The target is a DUF4144 family protein from an unclassified Pseudoalteromonas, and its site is a patch of helix and loop near the C-terminus.

Target sequence: MAKKPYPRLLVLDQSIEFIDSEETFNDSLHGLDEATKRDTFYILEDGQCFDLAGNKVTTLGMAELTALVQQQLIAEGQCCVSKLQLQDVSQAFSLLSEWA

The binder is a 123-residue nanobody that starts as: QVQLQESGGGLVQAGSSLRLACAATGSFSSILTSGWYRQAPGKQRGMVAIINSGGRTKYADSVKGRFTISRDNAKNTVYLQMNSLKPEDTATYYCHAIALIDSGNGLILYHYWGQGTQVTVSS

Modelled complex:
């Protein structure tokens, strides 16, 4: 069966963003230079990671995912998240979807 | 563990106001996002209003301008002020919170729900 294409998490410029549609995904990528696009990847609900060409890339570790999510939560005005430890990728989706 | 207790629901006439409160008690380090969801018979539970630990808020379009969410971090309580109530606001209102629990090796998040409080708005 084909994988669900959305929602996904877009990792771009050391930030992470919840994306619920192709339109929003394309809007977030609009105007980026080629160097930035080469380093950009997205994460599906099962944790698999893909580059913008759709090639599977190395899965992001929980420590790295946690750090990205912490930074985004701080940017969204949450406090006291520096010791947060994500237990799975689904927690990242749930936290980031609330403010998307 | 965390318990959420809602209060303030009831039966009111259209145009009236109600204030809901949700107190969080138990063993937790902090509350990140909390808020209110509602469910009417035959409908899915939907977000009404949420507020994060820094005070940022988000509202469903159907309640913007009429409902106000606020939180008192000292009391671990979130409030929903509901003004200009309409019959279509009739629903069971559920408190939701994301709590951080100290595992001894870091803070782990959990989602908690209250049991619900009924709000009925008659025309």
């Amino acid at each position: 069966m084909a994988k669900k294409p959305y929602p996904r998490l877009l990792v771009l410029d050391q930030s992470i963003e919840f994306i619920d549609s192709e339109e929003t995904f394309n809007d977030s990528l609009h105007g980026l230079d080629e160097a930035t696009k080469r380093d950009t990847f997205y994460i599906l609900e099962d944790g698999q990671c893909f580059d913008l060409a759709g090639n599977k890339v190395t899965t992001l570790g929980m420590a790295e995912l946690t750090a990205l999510v912490q930074q985004q939560l701080i940017a969204e005005g949450q406090c006291c998240v520096s010791k947060l430890q994500l237990q799975d990728v689904s927690q990242a989706f749930s936290l980031l979807s609330e403010w998307a | 563990q965390v318990q959420l207790q809602e209060s303030g629901g009831g039966l009111v006439q259209a145009g009236s106001s109600l204030r809901l409160a949700c107190a969080a008690t138990g063993s937790f380090s902090s509350i990140l996002t909390s808020g209110w969801y509602r469910q009417a018979p035959g409908k899915q539970r939907g977000m009404v209003a949420i507020i994060n630990s820094g005070g940022r808020t988000k509202y469903a379009d159907s309640v913007k301008g009429r409902f106000t969410i606020s939180r008192d971090n000292a009391k671990n309580t979130v409030y929903l002020q509901m003004n200009s109530l309409k019959p279509e606001d009739t629903a069971t209102y559920y408190c939701h919170a994301i709590a951080l629990i100290d595992s001894g090796n870091g803070l782990i998040l959990y989602h908690y729900w209250g049991q619900g409080t009924q709000v009925t708005v008659s025309s």

All structures and effects described here are computed predictions of the interface, not measurements. Numbering runs sequentially along each chain and follows no antibody scheme.

At the start, the binder's CDR1 and CDR2 face target residues from E76 to V81, along with E98 and W99. CDR3 follows the target loop from K83 to Q87 and reaches the helix bearing Q91, S94 and L95. Each mutant is made from the best design so far, called the baseline.

K58E reverses the charge of a CDR2 lysine that hydrogen-bonds to the backbone of target E98 and lies against W99. With this mutation, the binder is predicted to hold the target far more loosely, so the baseline stays. The mutant cannot be placed on the target with confidence. Glutamate cannot donate the lysine's hydrogen bond, and it may also be repelled by E98.

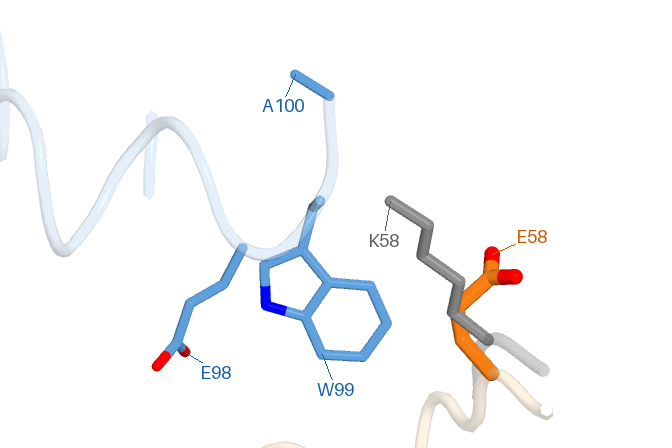
Binder mutation K58E is shown with the old side chain in gray, the new one in orange, and target E98, W99 and A100 in blue. Only one of the repeated predictions is pictured each time, with dashes for its possible hydrogen bonds; the discussion ignores those that don't recur across predictions.

G106V adds a side chain to a CDR3 glycine that only grazes target K83 and Q85. Against the baseline, the mutant wins on predicted affinity and is carried forward. The valine rests against Q85, so the gain probably comes from covering surface that glycine leaves open.

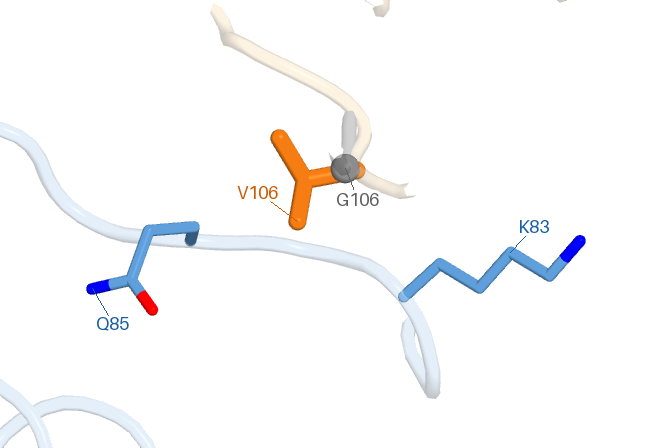
G106V is shown beside target K83 and Q85.

R56I replaces a CDR2 arginine that leans on target W99. Grafting it onto the baseline leaves the modelled grip about the same, and R56 stays. The isoleucine merely brushes target E76, G77 and W99, which suggests that close packing from this position contributes little.

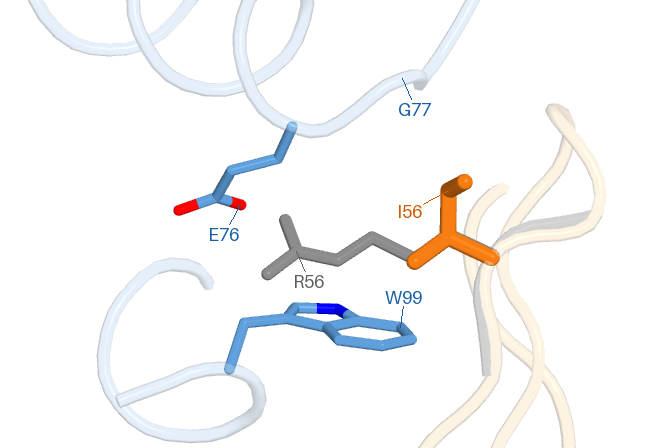
R56I is shown with target E76, G77 and W99.

I108T puts a smaller, polar residue where a CDR3 isoleucine sits against target Q87. If it were made, binding would be expected to suffer, so it is set aside. Threonine still touches Q87, and the contacts alone do not explain the loss. Its smaller nonpolar surface may be responsible.

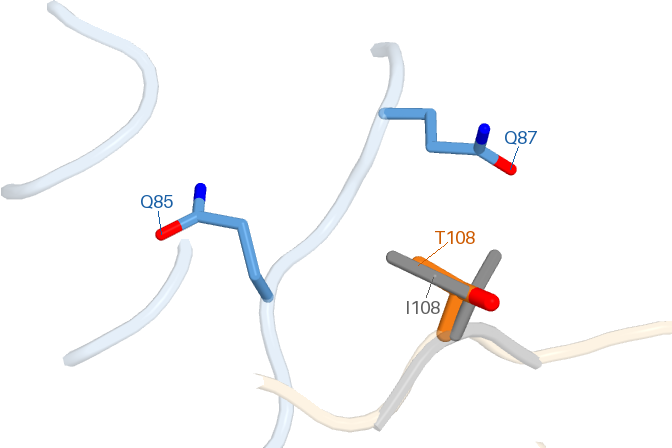
I108T is shown near target Q85 and Q87.

N52Y enlarges a CDR2 asparagine that hydrogen-bonds to the backbone of target E76 and nestles against Q78 and W99. Once tyrosine is in place, predicted binding is far weaker, and the mutation is dropped. No reliable bound arrangement emerges. The ring is plausibly too large for the space beside Q78 and W99.

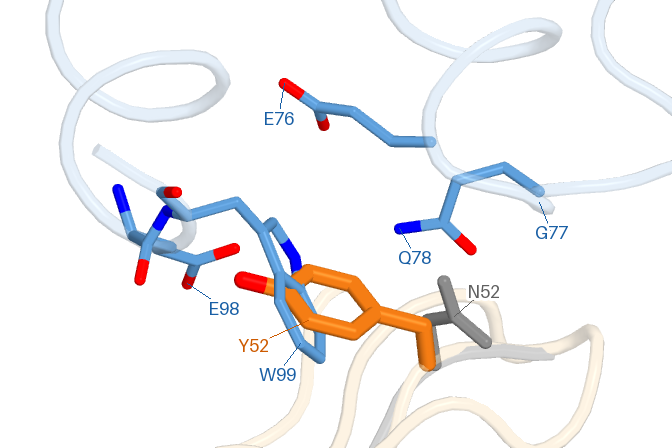
The N52Y mutant is laid onto the earlier design's pose, with target E76, G77, Q78, E98 and W99.

S53D alters a CDR2 serine that hydrogen-bonds to target Q78, through both backbone and side chain, and to the backbone of C79. Against the baseline, the mutant loses on computed affinity and is not kept. Aspartate touches Q78 without those bonds, and the backbone link from binder G54 to target G77 disappears. A new bond from the backbone of binder L109 to target Q91 apparently does not compensate.

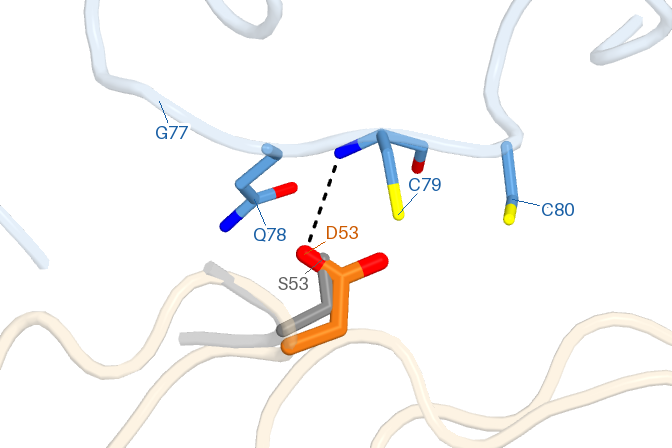
S53D is shown with target G77, Q78, C79 and C80.

S53N gives the same serine, bonded to Q78 and C79, an amide in place of its hydroxyl. Grafting it onto the baseline leaves the predicted grip essentially unchanged, and S53 remains. Asparagine keeps the bond from its own backbone to Q78 and the bond to the C79 backbone, although the G54 link is again lost. Unlike aspartate, serine and asparagine have side chains that can donate a hydrogen bond, which is probably what C79 needs.

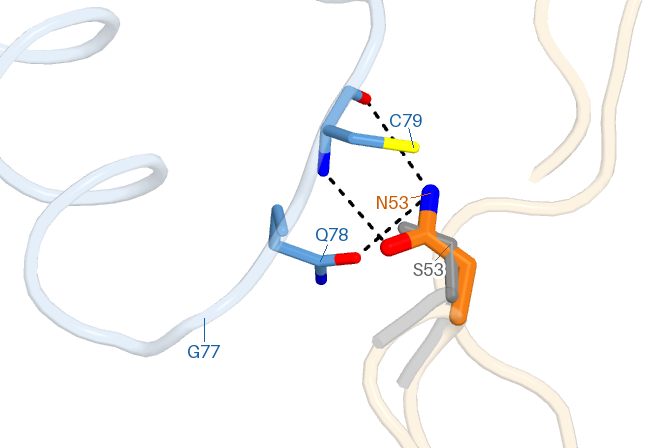
S53N is shown with target G77, Q78 and C79.

L107V shortens a CDR3 leucine that lies against target K83 and pairs its backbone with those of K83 and Q85. If it were made, modelled binding would be largely untouched, so the baseline stands. Valine preserves the pairing and contacts L84 as well as K83. The backbone bonds may matter more here than side-chain size.

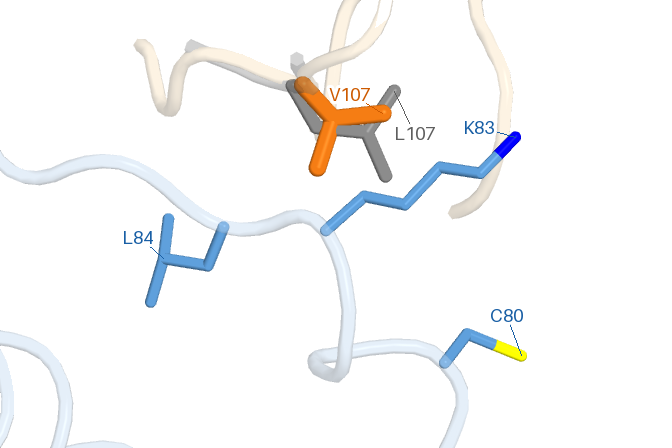
L107V is shown beside target C80, K83 and L84.

K58A trims the CDR2 lysine, which in this baseline bonds to the backbones of target E98 and A100 and rests on W99. With alanine there, the binder is predicted to bind more loosely, and lysine is retained. Alanine still touches W99 but loses the hydrogen bonds. The penalty is milder than with glutamate, consistent with one cost for removing a donor and another for adding negative charge.

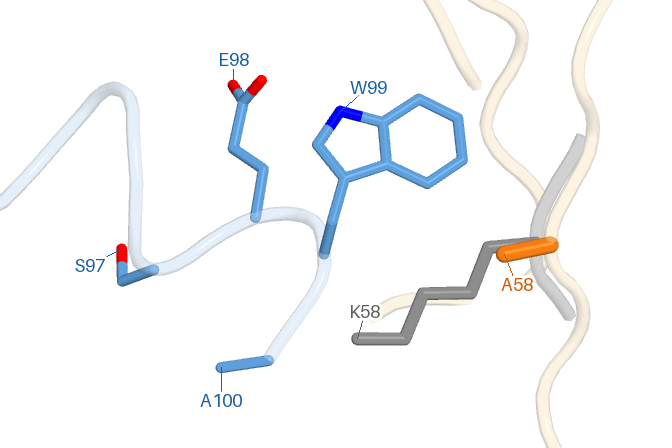
K58A is shown with target S97, E98, W99 and A100.

I108L moves the branch point of the CDR3 side chain that meets target Q87. The mutant beats the baseline on predicted affinity and takes its place, carrying G106V + I108L. Leucine keeps the Q87 contact, while the backbone of neighbouring L109 gains a hydrogen bond to target Q91. Leucine may let the loop settle better than the beta-branched isoleucine and threonine do.

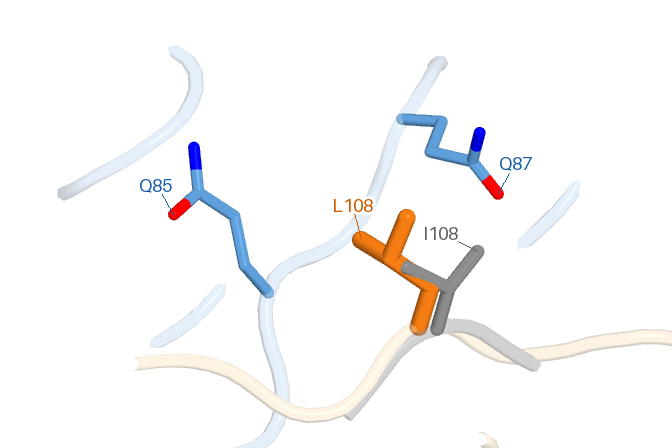
I108L is shown near target Q85 and Q87.

N52S shrinks the CDR2 asparagine that bonds to the target E76 backbone and touches Q78 and W99. Grafted onto the baseline, it leaves the computed grip much as it was and is not adopted. Serine bonds to the backbone of G77 instead and still meets W99, while binder T33 gains a hydrogen bond and packing with W99. Taken with the tyrosine result, this suggests a position suited to small polar residues.

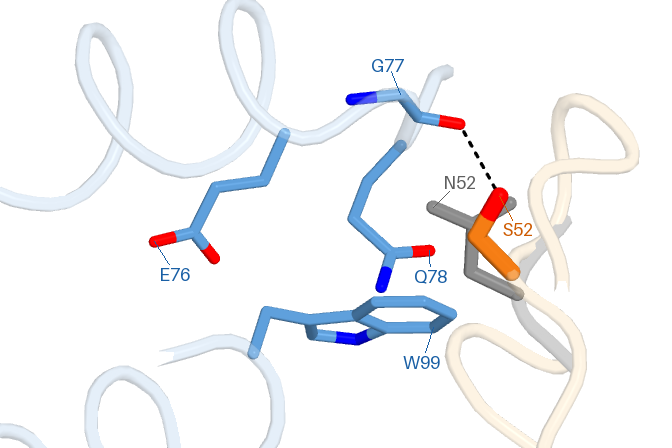
N52S is shown with target E76, G77, Q78 and W99.

L107I substitutes an isomer for the leucine that touches target K83 and pairs with the K83 and Q85 backbones. If it were made, binding would be expected to be severely compromised, so it is discarded. The prediction yields no trustworthy placement, and hence no contacts to explain the loss. Beta-branching alone is an unlikely cause, since valine is tolerated.

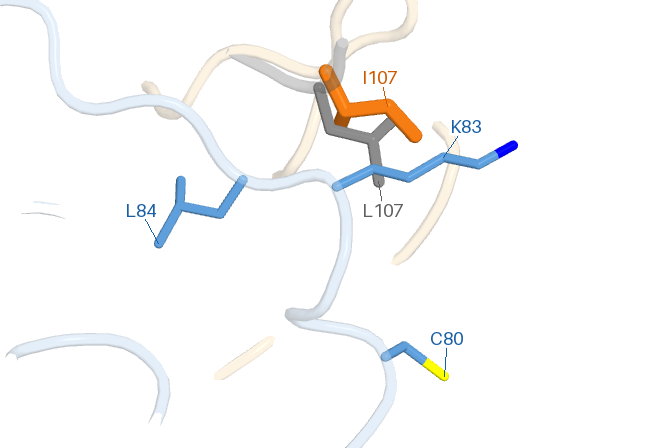
L107I is shown beside target C80, K83 and L84.

L107W brings a large aromatic ring to the same spot against target K83. Once it is introduced, the binder is predicted to bind about as before, and the baseline is unchanged. Tryptophan keeps both the backbone pairing and the K83 contact, so there seems to be room for bulk but little reward for it.

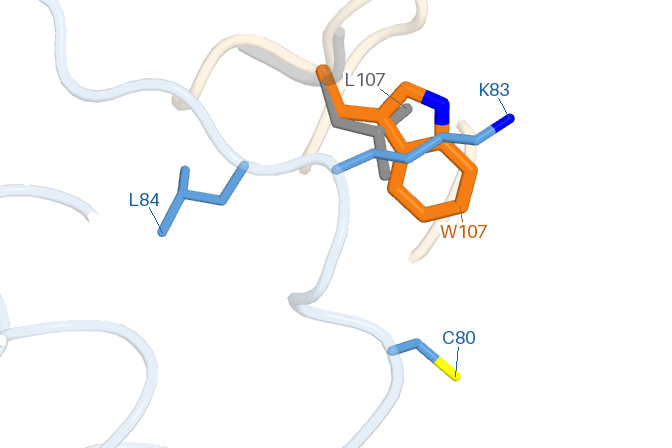
L107W is shown with target C80, K83 and L84.

L107D swaps that leucine, alongside target K83 and Q85, for a short acidic residue. Against the baseline, the mutant wins on modelled affinity, and the baseline becomes G106V + L107D + I108L. Aspartate makes the same backbone bonds and the same K83 contact as leucine, so the contacts do not account for the gain. Attraction to the positive charge of K83 is a reasonable inference.

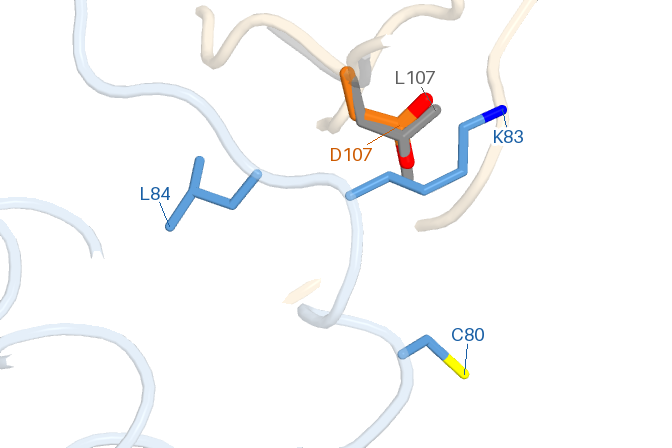
L107D is shown near target C80, K83 and L84.

L32H places a polar ring where a CDR1 leucine lies against target V81. Grafting it onto the baseline greatly loosens the predicted grip, and L32 stays. Histidine leaves V81 to hydrogen-bond with Q78 and pack against Q78 and L95. Binder T33 and the S53 backbone lose their bonds to Q78, and N52 loses its bond to E76, although the L109 backbone gains one to target Q87. The new contacts seem to come at the expense of both a hydrophobic contact and an established polar network.

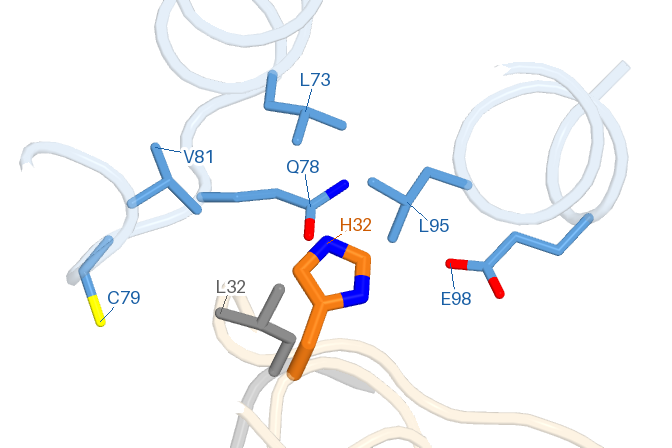
L32H is shown among target L73, Q78, C79, V81, L95 and E98.

L109Q changes a CDR3 leucine that sits against target L84, Q91 and L95 and bonds through its backbone to Q91. If it were made, predicted binding would be compromised, so leucine is kept. Glutamine reaches the same residues, but the backbone bond is lost. An amide is probably a poorer partner for the target's leucines.

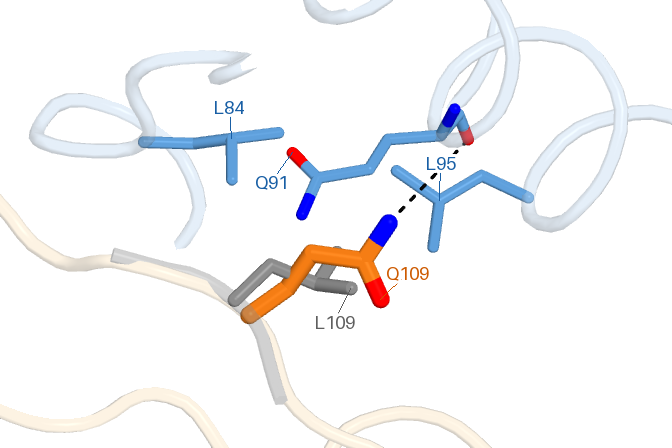
L109Q is shown with target L84, Q91 and L95.

N105S shortens a CDR3 asparagine that by now only skims target K83. With serine in place, the binder is expected to bind much as before, and the mutation is not carried forward. Serine is just as peripheral, and a new bond from the backbone of binder G104 to K83 brings no clear benefit. This side chain probably has little role at the interface.

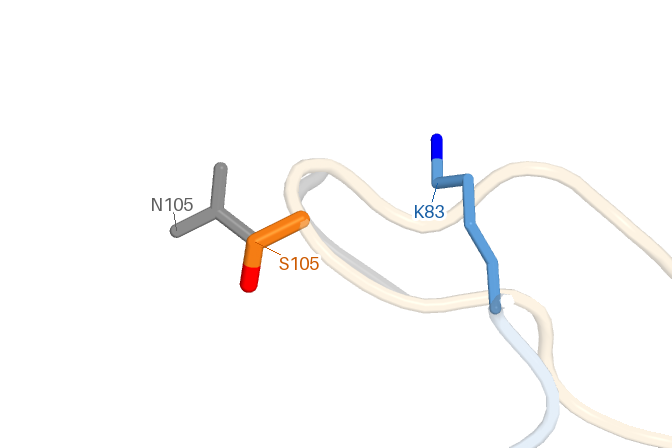
N105S is shown next to target K83.

The best design overall is G106V + L107D + I108L, which has a confidently modelled interface and is predicted to bind far better than the start. Its sequence is: QVQLQESGGGLVQAGSSLRLACAATGSFSSILTSGWYRQAPGKQRGMVAIINSGGRTKYADSVKGRFTISRDNAKNTVYLQMNSLKPEDTATYYCHAIALIDSGNVDLLYHYWGQGTQVTVSS

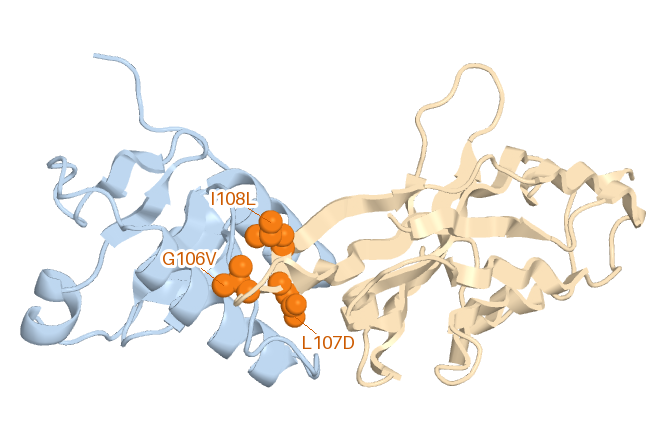
The final complex is shown with the target in pale blue, the binder in pale orange, and the side chains that differ from the start as orange spheres.

Against this target, the predictions favor preserving the CDR1 and CDR2 contacts. That means a hydrophobic L32 against target V81, a small polar asparagine or serine at binder position 52, a neutral donor at 53 for the target C79 backbone, and K58 reaching the backbones of target E98 and A100. Binder positions 56 and 105 appear more forgiving, though each is tested with only one substitution.

In CDR3, the predictions favor backbone pairing with target K83 and Q85, supported by valine at 106 against Q85, aspartate at 107 beside K83, leucine at 108 against Q87, and leucine at 109 against L84 and L95. They argue against acidic residues at binder positions 53 and 58, alanine at 58, a bulky ring at 52, isoleucine at 107, and polar replacements at 32, 108 and 109.